# Shaping a nanobody against a Rieske domain

A tryptophan, set in a loop between a proline and a histidine, is the most distinctive residue of this site on a Rieske domain-containing protein from Alphaproteobacteria. The binder is a nanobody. Every structure and outcome here is computed, so the effects are plausible but untested.

Target sequence: MMRHTVCQVNDVLAGGLLYKTAGRTNIILLRLPSGEIKAIASRCPHHGANLAHGCITGYAAGTGPHDVHLERQGEILRCPWHGFEFDIVTRRAVVESSALSLREFKVVIEGDDVVVEA

Starting nanobody: QVQLVESGGGLVQAGGSLRLSCVVSGSVSNIIEYGWYRQAPGKQRELVAAIMSNGGTEYVDSVKGRFTISKDNAKKTVYLQMNSLKPEDTADYFCNLDYIEGRPKEVWGQGTQVTVSS

A model of the two together, with the target as the first chain:
Amino acid sequence: MMRHTVCQVNDVLAGGLLYKTAGRTNIILLRLPSGEIKAIASRCPHHGANLAHGCITGYAAGTGPHDVHLERQGEILRCPWHGFEFDIVTRRAVVESSALSLREFKVVIEGDDVVVEA
Amino acid sequence: QVQLVESGGGLVQAGGSLRLSCVVSGSVSNIIEYGWYRQAPGKQRELVAAIMSNGGTEYVDSVKGRFTISKDNAKKTVYLQMNSLKPEDTADYFCNLDYIEGRPKEVWGQGTQVTVSS
């Protein structure tokens, strides 16, 4: 397992996807609503789409006697081709019948540097 | 304008070999990876193989040991050597280029048909 300095902390924008190379692995850096930086493999486990072309979104909640609002904004990653969605906090597919999960890498913050162990 | 042109597809008997080529025309910088993808009738598009700009490679499990992706930077060409072909490899094969220009961008070729007869 090798350590790779891939970017600066402020390069990882909330709601964005930052595409980087860590050694021989292409990765996506993103922020959780907590501010935590997470690193995942860019290869979607569904059919191999590049998640760099996806988007960070939320879950649109109901239309009943209540306002329409977004829940869990910034916690859902949508695959570009088929709209397959992952919860980036748990890394699991949103569809409960699916066992697919995002591959995560360890992130270490060293001063202003984002270091990924891959 | 960046364009990708695939060639090398055709009809081949099971157990045979083909070599696909993808020529990149135009100027592009900050290339992240090249990929070969395939889509059979009635099926979803899937990754076959990818090669990163630094030479790292990735393959779908069903082609490991049989297919090899490679690139020639001087010729601006990416190749897919396909050996031990099976009828289930029958599909349209598409070349893809991922690069960064402000944000992640991609270009697709028009595809080349591979038909493997039993």

Numbering runs sequentially along each chain. The nanobody's framework meets the target's tryptophan, Trp81, while its three binding loops, CDR1 to CDR3, reach nearby strands, loops and a helix. All changes are to the binder, and each mutant is compared with its parent, the best design so far.

## CDR3 and the target helix

What happens on changing glycine 56 to serine and aspartate 98 to leucine?

Prediction: Affinity falls sharply, and the model finds no reliable pose. In the parent, CDR2's Gly56 grazes target Arg24, while CDR3's Asp98 hydrogen-bonds to target Asn50 and His53. Leucine's side chain cannot make those bonds, which may explain the loss.

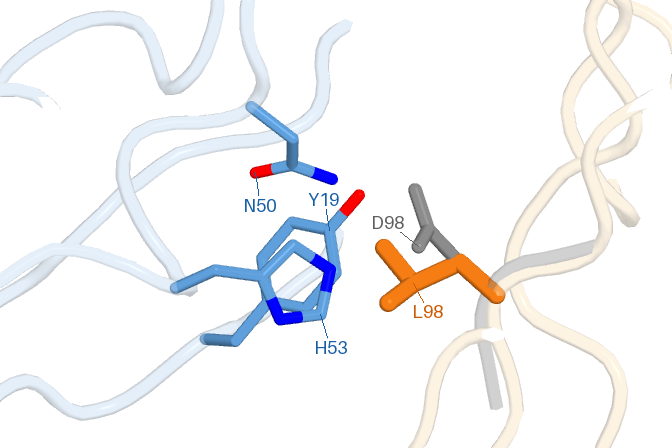
Aspartate 98 to leucine on the parent's pose, with the old side chain gray, the new one orange, and target Tyr19, Asn50 and His53 blue. Here and below, any dashes link polar atoms that lie close in one sampled model; some don't hold up in repeat predictions, and the text doesn't count them.

What about aspartate 98 to threonine with proline 104 to tyrosine?

Prediction: A steep fall in affinity, with no convincing placement. Threonine has less reach than aspartate, and tyrosine adds bulk where CDR3's Pro104 rests against target Ala52. Either could be responsible.

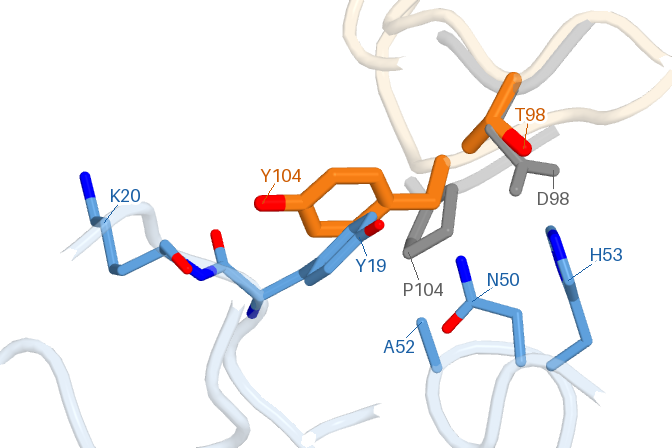
Aspartate 98 to threonine and proline 104 to tyrosine on the parent's pose, near target Asn50, Ala52 and His53.

## CDR1, CDR2 and the strands

How does glutamate 33 to aspartate fare alongside glycine 56 to arginine?

Prediction: Affinity drops far, and the pose is uncertain. CDR1's Glu33 normally forms a salt bridge with target Arg43 and a hydrogen bond with Asn26. Aspartate may be too short for these, and the new arginine may repel target Arg24.

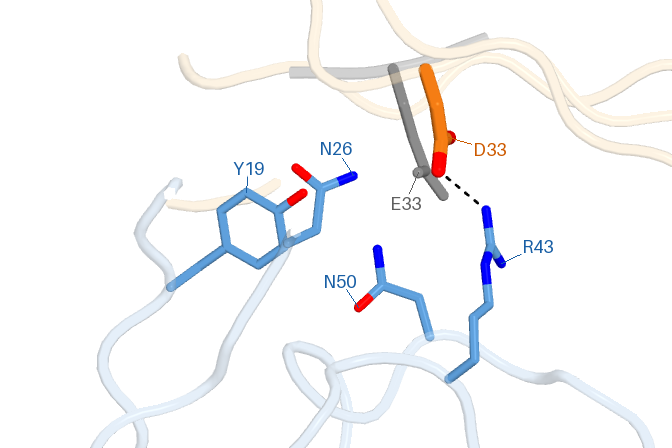
Glutamate 33 to aspartate, near target Asn26 and Arg43.

What follows from isoleucine 32 to leucine, glycine 55 to leucine and glycine 56 to serine?

Prediction: Affinity falls heavily, leaving no dependable complex. The parent's Ile32, in CDR1, lies against target Tyr19, and both CDR2 glycines skim Arg24. These light contacts explain little, though the loop may need glycine's flexibility at 55.

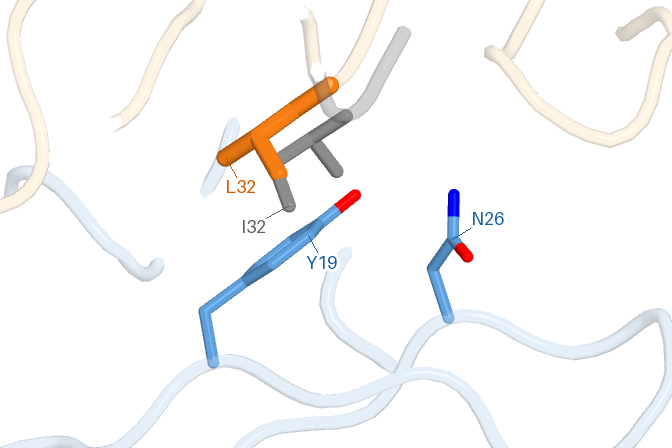
Isoleucine 32 to leucine, near target Tyr19 and Asn26.

## Across CDR2 and CDR3

What comes of methionine 52 to glutamine, aspartate 98 to threonine and glutamate 106 to histidine?

Prediction: Affinity falls, and the binder shifts. CDR2's Met52 covers target Arg24, Thr25 and Asn26, whereas glutamine only brushes other residues. Thr98 and CDR3's His106 leave target His53 for Trp81, and framework Gln44 loses target His47. The original anchors seem to suit the site better.

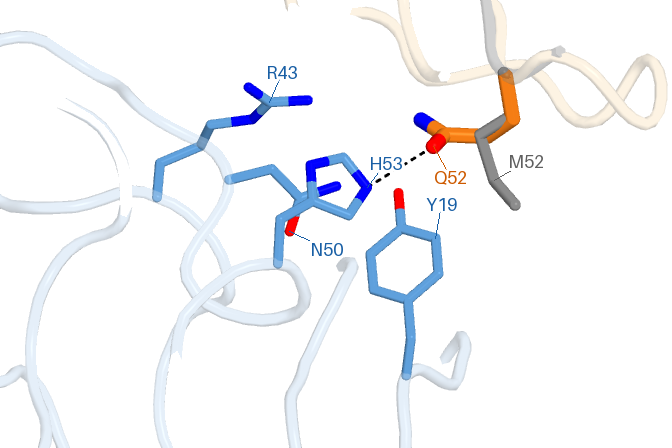
Methionine 52 to glutamine, with the parent laid onto the new pose, near target Tyr19, Arg43, Asn50 and His53.

And glycine 56 to leucine, aspartate 98 to histidine and glutamate 106 to asparagine?

Prediction: Affinity falls a long way, and no clear pose emerges. Both acidic side chains that touch target His53 are replaced, and a greasy one arrives beside Arg24. Their effects cannot be separated.

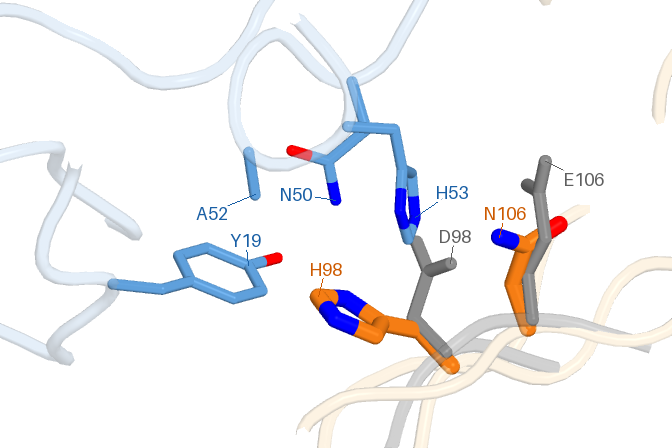
Aspartate 98 to histidine and glutamate 106 to asparagine on the parent's pose, near target Asn50 and His53.

Where do asparagine 54 to tyrosine and lysine 105 to arginine lead?

Prediction: Affinity falls. In CDR2, Asn54's hydrogen bond to the backbone of target Gly23 gives way to a tyrosine that leans on Arg24 and bonds to its backbone. CDR3's position 105 stays marginal to target His53. Binder Met52 loses target Asn26, but the contacts offer no clear cause.

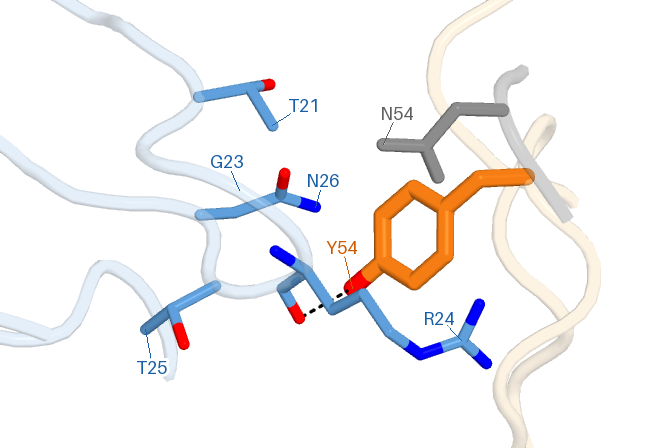
Asparagine 54 to tyrosine, near target Gly23, Arg24 and Asn26.

What about glycine 56 to glutamate with aspartate 98 to serine?

Prediction: Affinity rises, and this mutant becomes the parent. Where glycine hardly touches, Glu56 lies along target Arg24 and forms a salt bridge. The small Ser98 keeps a hydrogen bond to target His53, while binder Glu33 picks up Asn50. The charge pairing is a plausible cause, though neither change is tested alone.

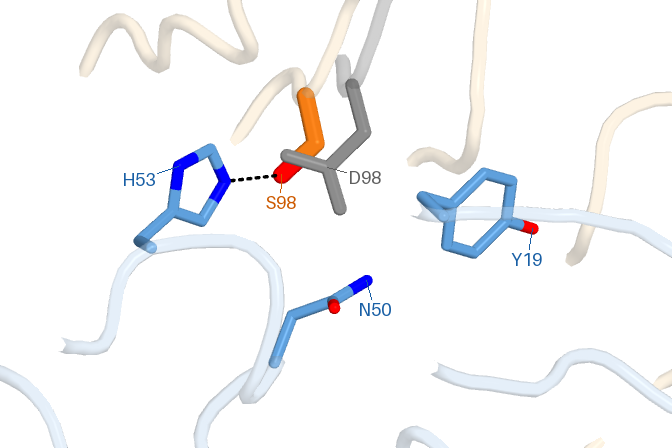
Aspartate 98 to serine, near target Tyr19, Asn50 and His53.

## Around target Arg43 and Arg24

What is the effect of glutamate 33 to serine and proline 104 to alanine?

Prediction: Affinity plunges, with no settled pose. Serine lacks the charge and length with which Glu33 engages target Arg43 and Asn50. That seems a greater loss than trimming the proline beside target Ala52.

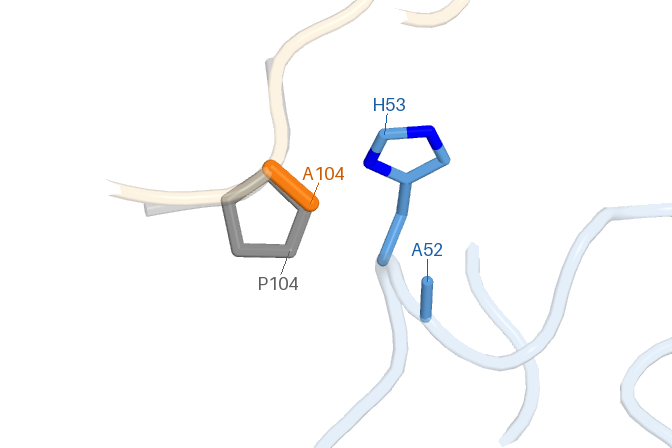
Proline 104 to alanine on the parent's pose, near target Ala52 and His53.

How about glutamate 33 to tryptophan, glutamate 56 to aspartate and glutamate 58 to tryptophan?

Prediction: The fall in affinity is large, and the model cannot place the binder reliably. Glu33 and CDR2's Glu58 both pair with target Arg43, and bulky neutral rings probably suit it poorly. Aspartate also shortens the reach toward target Arg24.

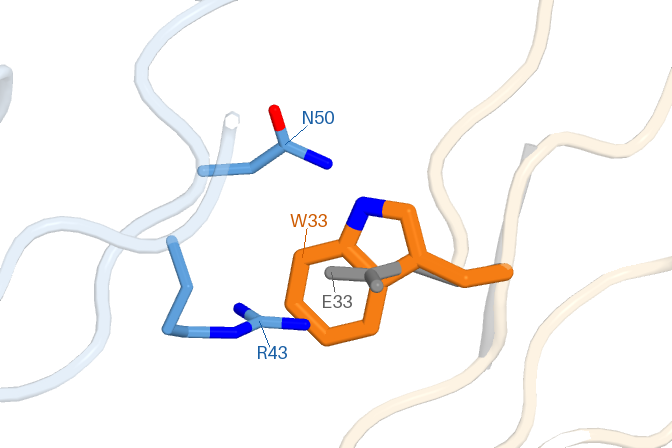
Glutamate 33 to tryptophan on the parent's pose, near target Arg43 and Asn50.

What results from asparagine 54 to threonine, glutamate 56 to lysine and glutamate 58 to alanine?

Prediction: Affinity falls. Position 54 touches the target only lightly either way. Lys56 merely grazes target Arg24, and Ala58 has no stable contact to replace Arg43. The lost salt bridges are the likely cost.

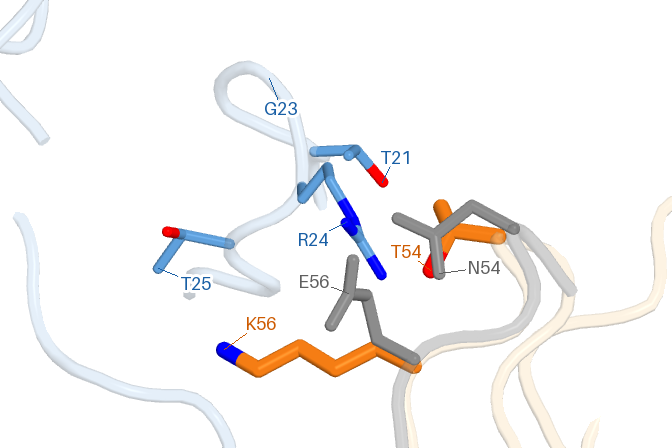
Asparagine 54 to threonine and glutamate 56 to lysine, near target Thr21, Gly23 and Arg24.

## Around target Tyr19 and its neighbours

What happens with isoleucine 32 to leucine, glutamate 56 to tyrosine and isoleucine 100 to leucine?

Prediction: Affinity holds about level, and the parent is kept. Leu32 still rests on target Tyr19, while CDR3's position 100 loses its faint touch there. Tyr56 trades the salt bridge for a hydrogen bond to target Arg24 and packing against it and Gly23, suggesting that charge is optional here.

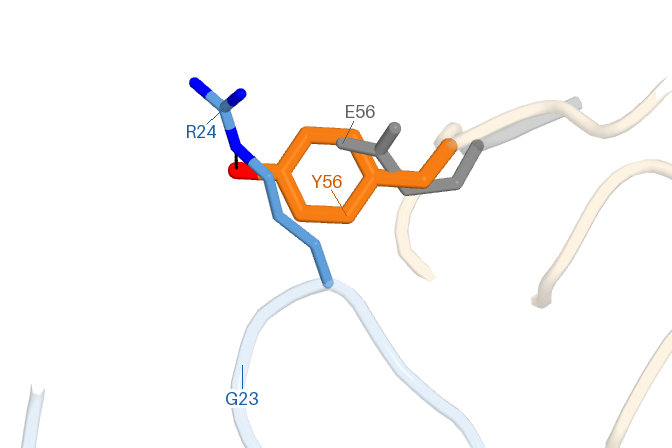
Glutamate 56 to tyrosine, near target Gly23 and Arg24.

And isoleucine 32 to proline with glutamate 33 to arginine?

Prediction: Affinity falls steeply, and no trustworthy pose remains. Arginine puts a positive charge where Glu33 pairs with target Arg43, and proline may distort the loop beside Tyr19.

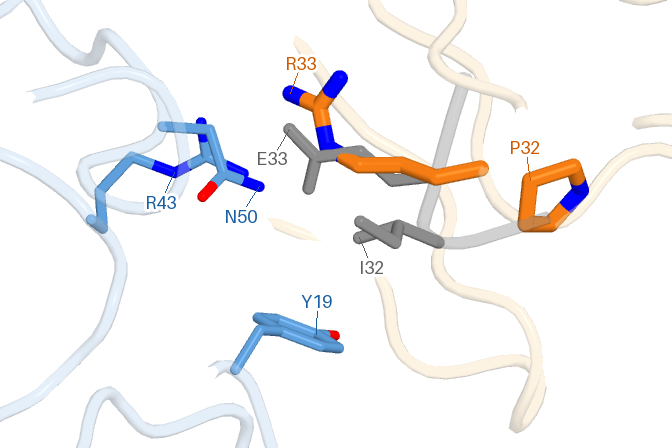
Isoleucine 32 to proline and glutamate 33 to arginine on the parent's pose, near target Tyr19, Arg43 and Asn50.

How do isoleucine 32 to methionine, asparagine 54 to arginine and proline 104 to valine fare?

Prediction: Affinity rises, making this the new parent. Met32 extends the contact from target Tyr19 to Lys20, and its backbone bonds to Asn26. Arg54 settles against target Thr21 and Arg24, which asparagine only skims. Val104 keeps target Ala52 and adds Tyr19. Broader packing probably helps, but the credit cannot be divided.

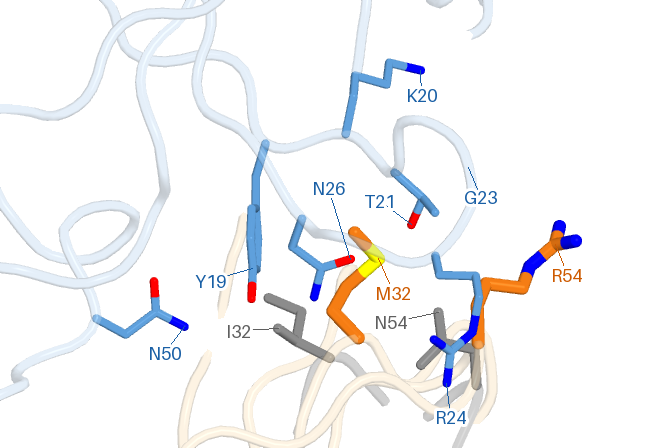
Isoleucine 32 to methionine and asparagine 54 to arginine, near target Tyr19, Lys20, Thr21 and Arg24.

## From target Arg43 out to the helix

What follows from glutamate 33 to threonine, methionine 52 to serine and glutamate 58 to tryptophan?

Prediction: A severe fall in affinity, with the pose unresolved. Target Arg43 loses both acidic partners, and serine is probably too small to cover Thr25 and Asn26 as Met52 does.

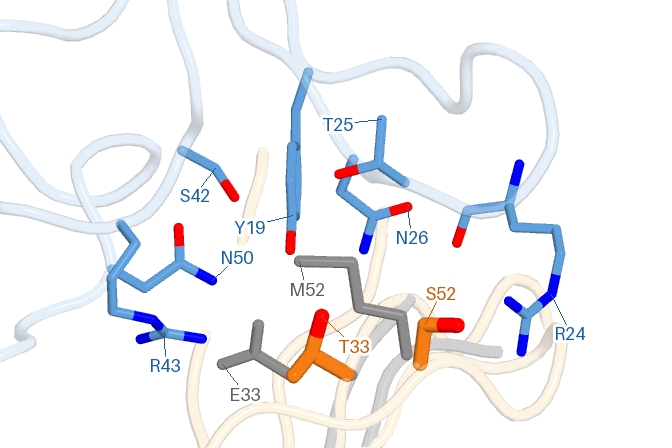
Glutamate 33 to threonine and methionine 52 to serine on the parent's pose, near target Thr25, Asn26 and Arg43.

What about glutamate 33 to leucine with methionine 52 to threonine?

Prediction: Affinity falls sharply, again without a credible pose. Leucine cannot pair with target Arg43, and threonine offers less surface to Thr25 and Asn26. Retaining binder Glu58 appears insufficient.

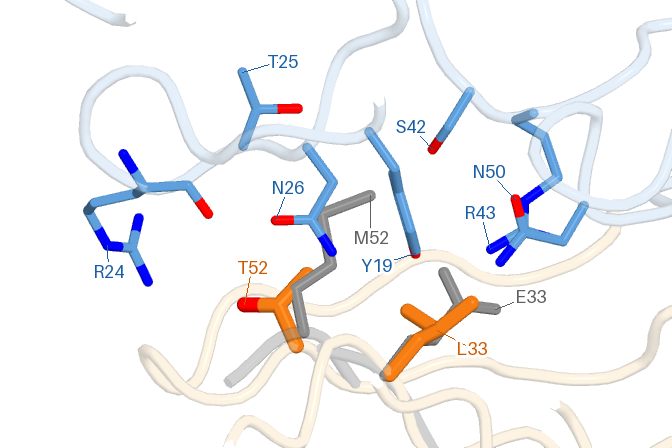
Glutamate 33 to leucine and methionine 52 to threonine on the parent's pose, near target Thr25, Asn26 and Arg43.

Where do arginine 54 to glutamate, valine 104 to alanine and glutamate 106 to glutamine lead?

Prediction: Affinity barely moves, so the parent stays. Glu54 only brushes target Thr21, Gly23 and Arg24, and binder Gly55 loses its backbone bond to Arg24. Ala104 still meets target Tyr19 and Ala52, and Gln106 still meets His53, so these positions seem tolerant.

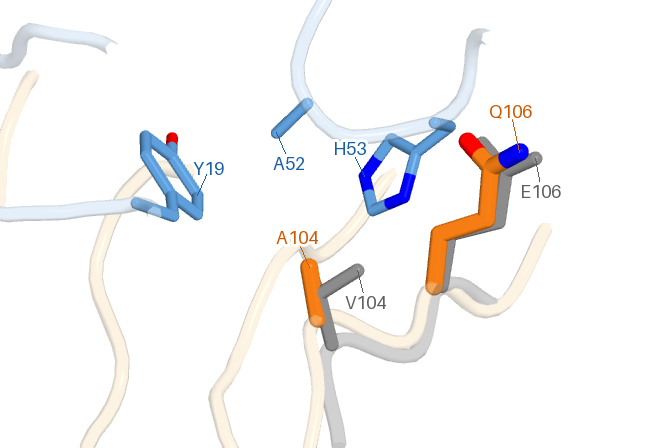
Valine 104 to alanine and glutamate 106 to glutamine, near target Tyr19, Ala52 and His53.

## What the target wants

The best design carries Met32, Arg54, Glu56, Ser98 and Val104. Its predicted affinity is far above that of the start, and its interface is modelled with confidence.

Final nanobody: QVQLVESGGGLVQAGGSLRLSCVVSGSVSNIMEYGWYRQAPGKQRELVAAIMSRGETEYVDSVKGRFTISKDNAKKTVYLQMNSLKPEDTADYFCNLSYIEGRVKEVWGQGTQVTVSS

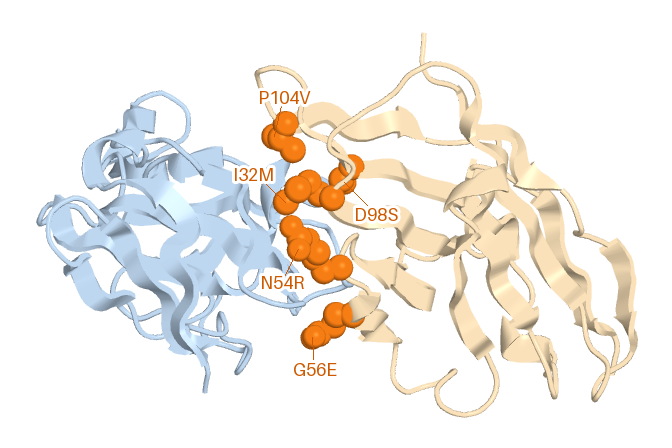
The final complex, with the target pale blue, the binder pale orange and the changed side chains as orange spheres.

The predictions favor binder glutamates at 33 and 58 facing target Arg43, and methionine at 52 over Thr25 and Asn26. Every mutant replacing one of these fares worse, though always alongside other changes. The binder's framework Tyr37, Gln44, Arg45, Leu47 and Trp108 also carry the interface around target Arg43, His47, Trp81 and His82, but are never varied.

Beside target Arg24, the model favors glutamate or tyrosine at binder position 56. Around target Tyr19 it favors nonpolar side chains, such as methionine at 32 and valine or alanine at 104. A small hydrogen-bonding residue, serine, suits 98 beside target Asn50 and His53, while 54 and 106 allow some variety. The predictions argue against shortening or neutralizing the binder's acids at Arg43, placing positive charge at 33 or 56, and shrinking Met52.